# Designing a minibinder against an insect DUF2452 protein

A tryptophan in a short helix is the landmark of this site, its broad indole ring lying near a leucine, a methionine and a glutamate. The target is a DUF2452 domain-containing protein from Neoptera, and the sequence shown may be just one domain of it. All structures and binding effects here are predictions; none of the binders has been made or tested.

Target: MKRKWTFSMDMTDPATMLVERNKAPKGCELVNPFRTGRHSPSDLVELAREIQLADNTVRATACGKLQVIAEQVRFLQQQAQRVLEEARDDQQRHHAHCNFKRVPGHVYHLYRRPSGEAYWSMLSPREWGAGMPEQEYLGPFRLEHDMSWTPGDRLEQRSAELAQLTGLLDAGARGGGVSIGRALMMDTDP

Starting binder: SEEEAEMEELMRLMKEMMEADPDSEEGKRARREFLQLYKYMMKHAGSGEERKELKDFVAAFLFG

Predicted starting complex, target first:
Amino acid sequence: MKRKWTFSMDMTDPATMLVERNKAPKGCELVNPFRTGRHSPSDLVELAREIQLADNTVRATACGKLQVIAEQVRFLQQQAQRVLEEARDDQQRHHAHCNFKRVPGHVYHLYRRPSGEAYWSMLSPREWGAGMPEQEYLGPFRLEHDMSWTPGDRLEQRSAELAQLTGLLDAGARGGGVSIGRALMMDTDP
Amino acid sequence: SEEEAEMEELMRLMKEMMEADPDSEEGKRARREFLQLYKYMMKHAGSGEERKELKDFVAAFLFG
């Protein structure tokens, strides 16, 4: 008999969801039919308060978990935005006018004309000295082998990152058992 | 003339610098010699007008 009308509070789940009267589901202490007390209006108020407190706790727990997830999503969105911004910047740097062949691994110097046009030079402002043409200096960049541009203030960091990745790839190829995902997660402490 | 020879040498050095591998000895030498000659010509220009003209010429050559 799946559909027996009972005094249960759940009309749709006879298996169930409703705490059955003479059973005590582990997760729910809602009603104990063998409780010997009197059933007064204040007993019902206390029961409703207990139900409300349990609901509030479940909501609070879920909100806390969702808040952590939302923070992670926000962080990932910020990372994605940085990737897109870096890609746009690199594309613009590649479109800057250049009268020479650029070689990966080398540092080149970006300048901008007063008209707003960007150009590459092999010469730094220090090398030009007082003879520097009237151009705005936008900074040094290293062309990487993946065709990205690393600004001068990040060169040391980028070199360290590339060395770390090479070590992980060598360990994976040699060891055969080290997952890149696990290695990256274990790299949480400087 | 000496001035024509200096300008020809400056243009030759700029072209060599742009065409050479930056790690090669030819590229490094061309860069060094260009900077020495350019600074000499800027220092010995007879007027501010001549300095501006030289600066504009070099910028046009190197930056296009």
């Amino acid at each position: 008999m799946k559909r027996k009308w009972t005094f249960s509070m759940d009309m749709t789940d006879p298996a169930t969801m409703l705490v059955e009267r003479n059973k005590a589901p582990k997760g729910c202490e809602l009603v104990n039919p063998f409780r010997t007390g009197r059933h007064s209006p204040s007993d019902l108020v206390e029961l409703a308060r207990e139900i409300q407190l349990a609901d509030n706790t479940v909501r609070a727990t879920a909100c806390g978990k969702l808040q952590v997830i939302a923070e992670q999503v926000r962080f990932l969105q910020q990372q994605a935005q940085r990737v897109l911004e870096e890609a746009r910047d690199d594309q613009q740097r590649h479109h800057a006018h250049c009268n020479f062949k650029r070689v990966p691994g080398h540092v080149y110097h970006l300048y901008r004309r007063p008209s707003g046009e960007a150009y590459w030079s092999m010469l730094s402002p220090r090398e030009w000295g007082a003879g520097m043409p009237e151009q705005e200096y936008l900074g040094p960049f290293r062309l990487e082998h993946d065709m990205s541009w690393t600004p001068g203030d990040r060169l040391e960091q980028r070199s360290a990152e590339l060395a770390q990745l090479t070590g992980l790839l060598d360990a994976g190829a040699r060891g055969g058992g080290v997952s890149i995902g696990r290695a990256l997660m274990m790299d949480t402490d400087p | 003339s000496e001035e024509e020879a200096e300008m020809e040498e400056l243009m030759r050095l700029m072209k060599e610098m742009m065409e050479a591998d930056p790690d090669s000895e030819e590229g490094k030498r061309a860069r060094r010699e260009f900077l020495q000659l350019y600074k000499y010509m800027m220092k010995h220009a007879g007027s501010g007008e001549e300095r501006k003209e030289l600066k504009d010429f070099v910028a046009a050559f190197l930056f296009g």

The binder has 64 residues in three helices, so every residue numbered above 64 belongs to the target. The landmark, Trp128, meets binder residues Phe34, Tyr38, Val58 and Leu62. The binder's first helix rests against Met122 and Leu123, the following loop reaches His106, and its C-terminal end lies by His97, Asn99 and Tyr119.

Each trial makes substitutions in the working design, the best binder so far, and is compared with it.

## Trial 1: K39R

K39R is predicted to be neutral. Lysine and arginine in the binder's second helix both hydrogen-bond to the backbone of target Glu127, so one long, basic donor apparently serves as well as the other. Lys39 stays.

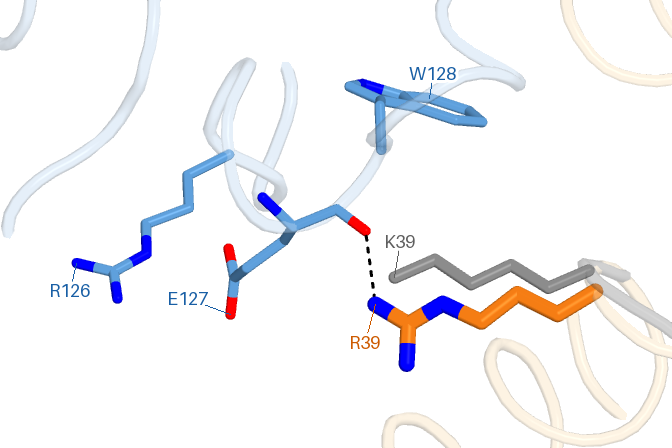
K39R near target Arg126, Glu127 and Trp128, with the old side chain gray, the new one orange and target residues blue. The close-ups each come from a single predicted structure, whose polar contacts are dashed; only those that persist from model to model count as bonds in the text.

## Trial 2: M18L, P22H, A59K

Together, M18L, P22H and A59K are predicted to be strongly deleterious. The original residues touch target Met122, His106 and Pro133, respectively, but the variant has no reliable placement. A long, charged lysine may fit poorly where alanine meets proline, although no single substitution can be blamed.

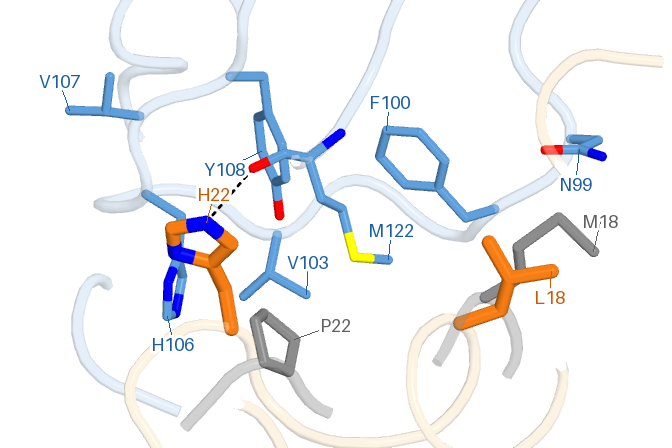
M18L and P22H near target Asn99, His106 and Met122.

## Trial 3: P22V, R31K, L35M

With P22V, R31K and L35M, the prediction is essentially unchanged. Lys31 reproduces arginine's salt bridge to target Glu127 and hydrogen bond to the Met122 backbone, while Met35 covers Leu123 and Glu127 as leucine does. Val22 adds Val103 to its His106 contact, but binder Met17, Met18 and Asp23 lose some packing. These conservative swaps are not kept.

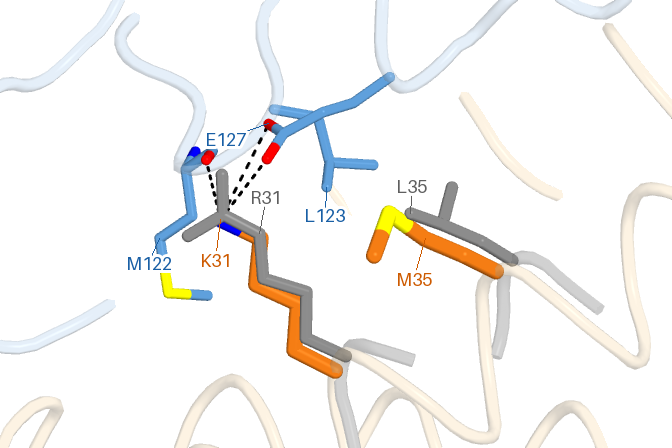
R31K and L35M beside target Met122, Leu123 and Glu127.

## Trial 4: R31Y, K55E, F63K

The combination of R31Y, K55E and F63K comes out far behind in the prediction, with no dependable binding geometry. Tyrosine cannot replace Arg31's salt bridge to target Glu127. The charge also reverses at position 55, beside Gly131, and lysine replaces a ring lying against Tyr119 and Pro133. Any of these could contribute.

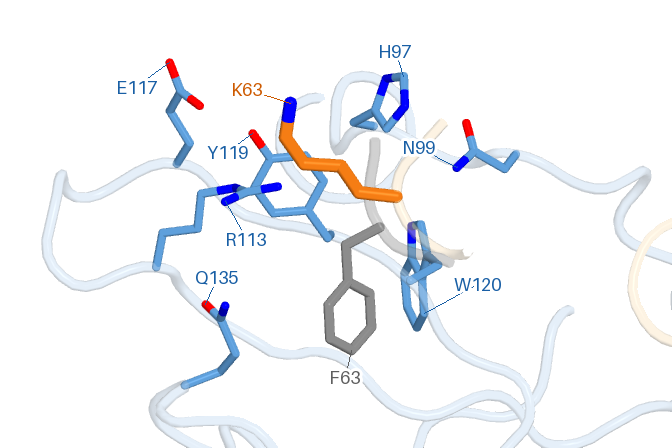
F63K, laid onto the earlier design's pose, near target His97, Arg113 and Tyr119.

## Trial 5: M18E, P22N, Y38F

M18E, P22N and Y38F are predicted to impair binding severely, and the variant's position is uncertain. Polar side chains replace nonpolar ones against target Met122 and His106. Phe38 retains a ring like the one that meets Trp128, but lacks the hydroxyl for hydrogen bonding to the Gly131 backbone.

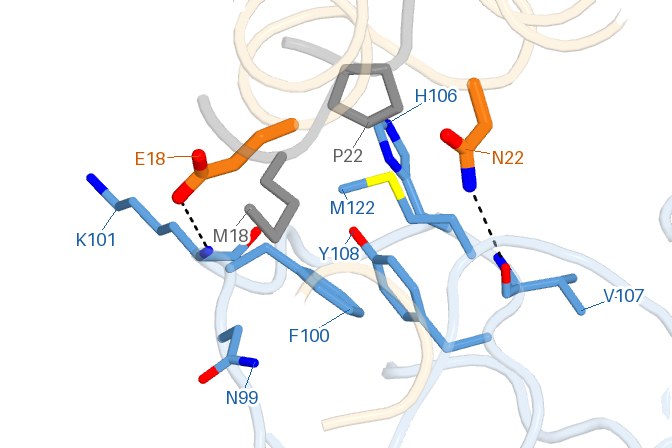
P22N and M18E near target Asn99, His106 and Met122.

## Trial 6: F34Y, A59N, F63A

The modelled interface deteriorates sharply with F34Y, A59N and F63A, leaving no credible arrangement to inspect. Alanine gives up most of the surface that Phe63 offers to target Tyr119 and its neighbours. The other substitutions bring polar groups to nonpolar contacts: position 34 at Leu123 and Trp128, and position 59 at Pro133.

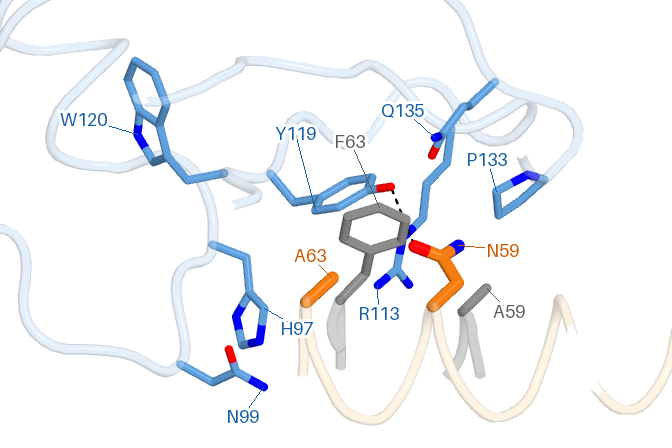
F63A and A59N near target Arg113, Tyr119 and Pro133.

## Trial 7: L62E

L62E is predicted to be highly beneficial. Leucine in the binder's third helix touches target Trp128 and makes a backbone hydrogen bond to Asn99. Glutamate keeps that bond and trades the ring contact for hydrogen bonds to Ser121 and the Met122 backbone. Nearby, binder Phe63 gains contact with His97 and Arg113, though some packing is lost elsewhere.

The likely lesson is that a carboxylate can engage polar groups that leucine leaves unanswered. Glu62 enters the working design.

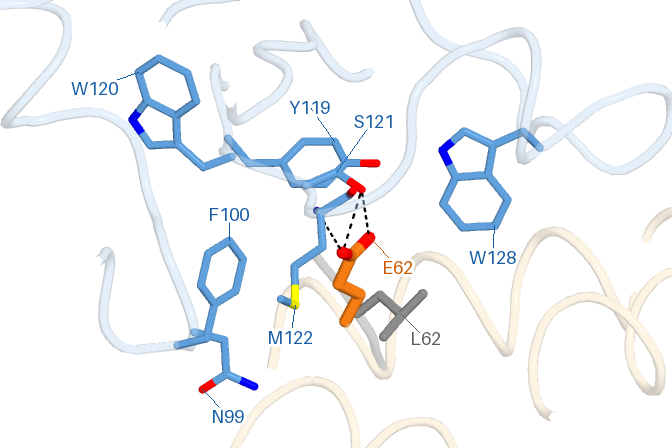
L62E among target Asn99, Ser121, Met122 and Trp128.

## Trial 8: F34Y, L35E, K55R

F34Y, L35E and K55R are predicted to be very deleterious, and the binder cannot be placed with confidence. Leu35 lies against target Glu127, so a glutamate there may be repelled. Tyrosine adds a hydroxyl near Leu123, and arginine alters the donor that reaches the Ala130 backbone. Their separate effects are unresolved.

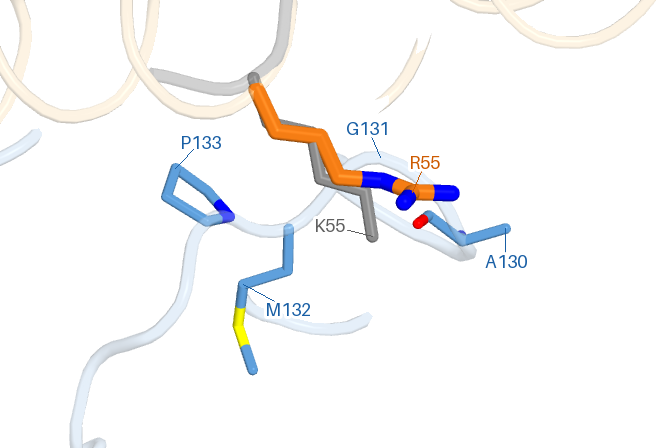
K55R, laid onto the earlier design's pose, beside target Ala130, Gly131 and Pro133.

## Trial 9: A60N, E62K, F63L

The prediction puts A60N, E62K and F63L far behind. Lys62 loses glutamate's bonds to target Asn99, Ser121 and Met122, instead pairing with Glu117 uncomfortably near the positive Arg113. Leu63 only grazes Asn99, abandoning phenylalanine's contacts. Asn60, previously an alanine with no steady partner, hydrogen-bonds to Arg113. The charge reversal plausibly displaces this end of the helix, and the new bonds do not compensate.

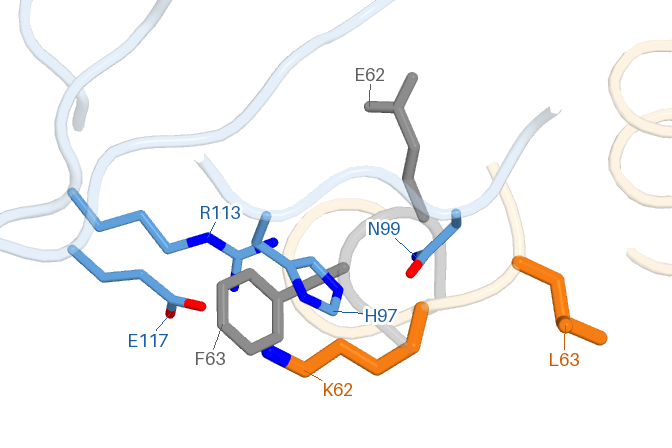
E62K and F63L near target His97, Asn99, Arg113 and Glu117, with the old binder laid onto the new pose.

## Trial 10: M17I

M17I alone is predicted to impair binding greatly. Methionine in the first helix lies against target Met122 and Leu123, whereas isoleucine merely brushes Met122. Binder Arg31 also loses its Glu127 salt bridge and its bond to the Met122 backbone. Both side chains are hydrophobic, so shape probably matters: branched isoleucine lacks methionine's flexible reach.

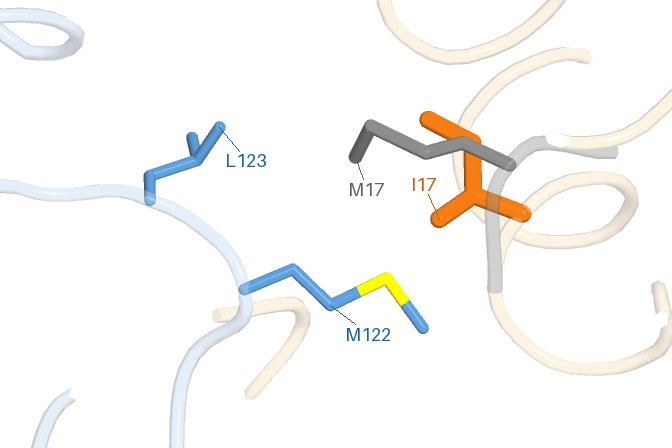
M17I beside target Met122 and Leu123.

## Trial 11: R31E, F61S, F63Y

For R31E, F61S and F63Y, the modelled interface deteriorates badly, and no trustworthy complex emerges. The clearest suspect is Glu31, which puts a negative charge where arginine pairs with target Glu127. However, serine also replaces a ring skimming Asn99, and tyrosine adds a hydroxyl near Arg113 and Tyr119.

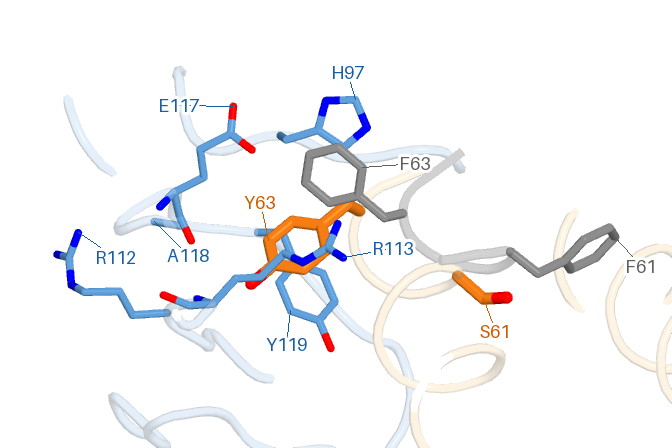
F63Y and F61S, laid onto the earlier design's pose, near target His97, Arg113 and Tyr119.

## Trial 12: L35T, K55E, A59E

L35T, K55E and A59E come out far behind in the prediction, without a settled binding mode. Glutamate cannot donate the hydrogen bond that Lys55 gives to the target's Ala130 backbone. Another carboxylate replaces alanine against Pro133, and threonine offers Glu127 less surface than leucine does. These costs may add up.

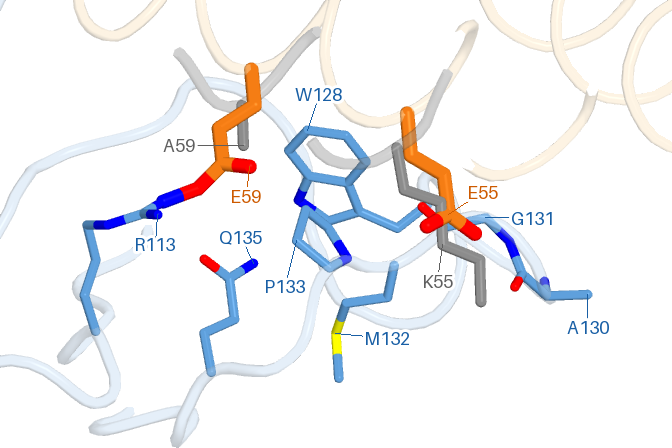
K55E and A59E near target Ala130, Gly131 and Pro133.

## Trial 13: P22N

On its own, P22N is predicted to be deleterious. Proline in the binder's loop touches target Val103 and His106. Asparagine keeps His106 and hydrogen-bonds to Tyr108, but leaves Val103, while binder Met17 and Glu62 lose their links to Met122. Nonpolar contact seems more valuable here than the added hydrogen bond, so Pro22 stays.

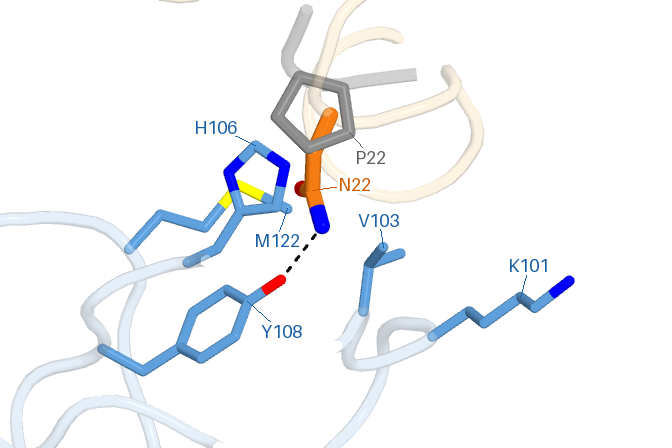
P22N among target Val103, His106 and Tyr108.

## Trial 14: P22M, G27Q, G64S

P22M, G27Q and G64S are jointly predicted to improve binding. Met22 retains proline's contacts with target Val103 and His106 and extends to Tyr108 and Met122. Gln27 reaches Met122, where glycine has no steady contact, and terminal Ser64 turns a glancing contact with Asn99 into a backbone hydrogen bond. Binder Glu62 gains Tyr119 but loses its Met122 bond.

Broader coverage may explain the gain, which belongs to the set. All three substitutions are carried forward.

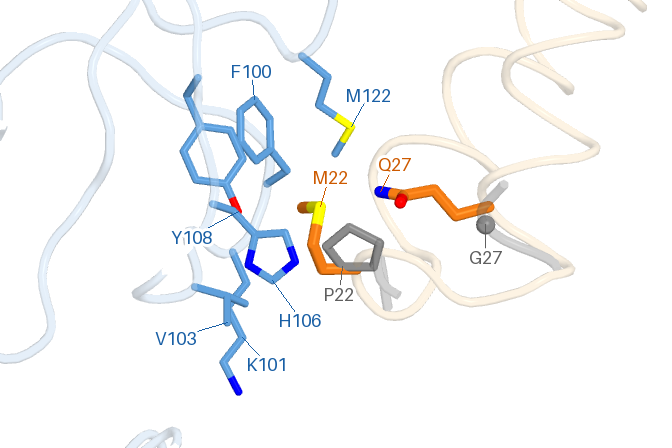
P22M and G27Q near target Val103, His106, Tyr108 and Met122.

## Trial 15: D23E, Q27E, E62D

D23E, Q27E and E62D are predicted to be strongly deleterious, with the binder's location left in doubt. Asp23 hydrogen-bonds to target His106 and Glu62 to Ser121, so lengthening one and shortening the other could misplace their carboxylates. Glu27 also brings charge against nonpolar Met122.

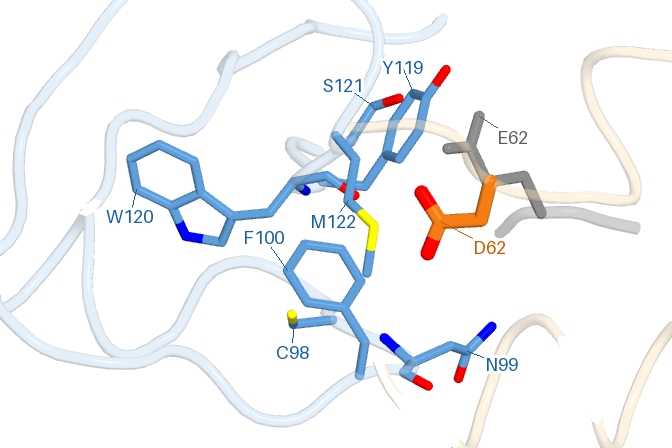
E62D, laid onto the earlier design's pose, near target Asn99, Tyr119 and Ser121.

## Trial 16: K39H, F61L, F63L

The modelled interface improves with K39H, F61L and F63L. His39 hydrogen-bonds to the backbone of target Glu127 and Trp128, which Lys39 by now only grazes. Leu61, like phenylalanine, scarcely meets Asn99. Leu63 keeps His97, Arg113 and Tyr119 while giving up Glu117 and a backbone bond to Asn99, and binder Glu62 gains contact with Trp128.

Histidine's bonds may contribute, but their effect is not isolated. Since F63L is tolerated here, it probably does not explain trial 9 by itself. All three join the working design.

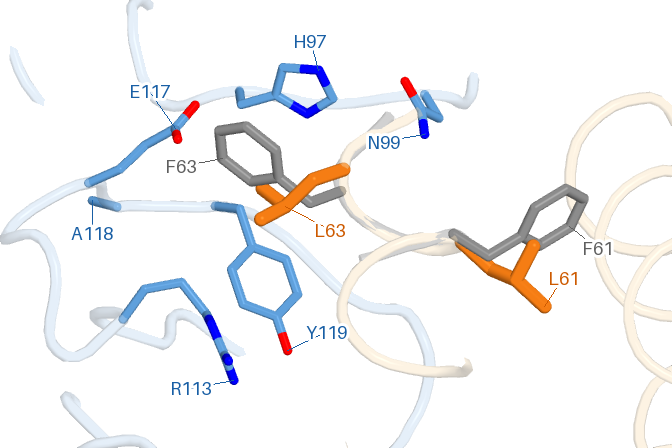
F63L and F61L near target His97, Asn99, Arg113 and Tyr119.

## Trial 17: M18Q, F34W, S64H

Taken together, M18Q, F34W and S64H are predicted to be neutral. Gln18 adds target Phe100 to methionine's Asn99 contact, and Trp34 meets Leu123 and Trp128 as phenylalanine does. His64 loses the backbone bond to Asn99, and binder Gln27 leaves Met122. Gains and losses may cancel, and the set is not adopted.

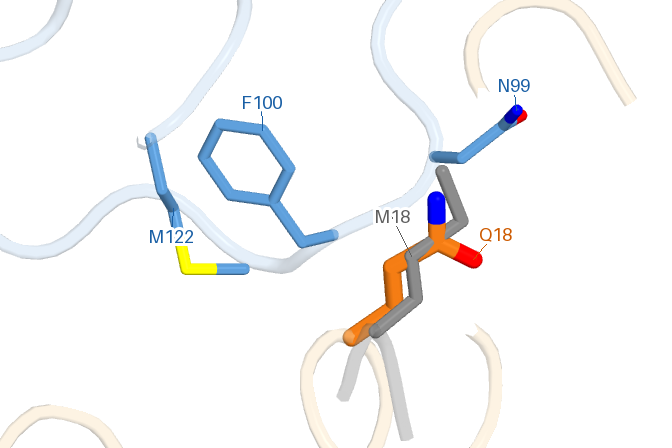
M18Q near target Asn99, Phe100 and Met122.

## The final design

The best design is that of trial 16, carrying P22M, G27Q, K39H, F61L, L62E, F63L and G64S. It comes out far ahead of the starting binder in the prediction, and its interface is modelled with confidence.

Final binder: SEEEAEMEELMRLMKEMMEADMDSEEQKRARREFLQLYHYMMKHAGSGEERKELKDFVAALELS

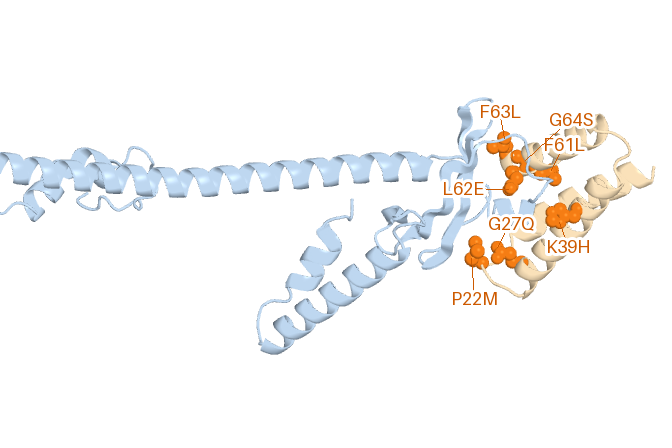
The final complex, with the target pale blue, the binder pale orange and side chains that differ from the start as orange spheres.

## What this target wants from a binder

The predictions favor hydrophobic cover over target Met122, Leu123 and Trp128, supplied by binder Met17, Phe34, Leu35, Tyr38 and Val58. Position 17 prefers flexible methionine to isoleucine. Position 22 suits a nonpolar side chain reaching Val103 and His106, rather than asparagine, and position 63 accepts leucine or phenylalanine against Tyr119.

Around this cover, they favor well-placed polar groups. The clearest is glutamate at 62, hydrogen-bonded to target Ser121. Position 31 suits arginine or lysine opposite Glu127, while Tyr38, His39 and Lys55 bond to the target backbone from Glu127 to Gly131.

The predictions argue against acidic residues at 31, 35 and 55, larger polar residues at 59, and lysine or aspartate at 62. These warnings come from combined substitutions, so they are less certain than the single-substitution lessons at 17, 22 and 62.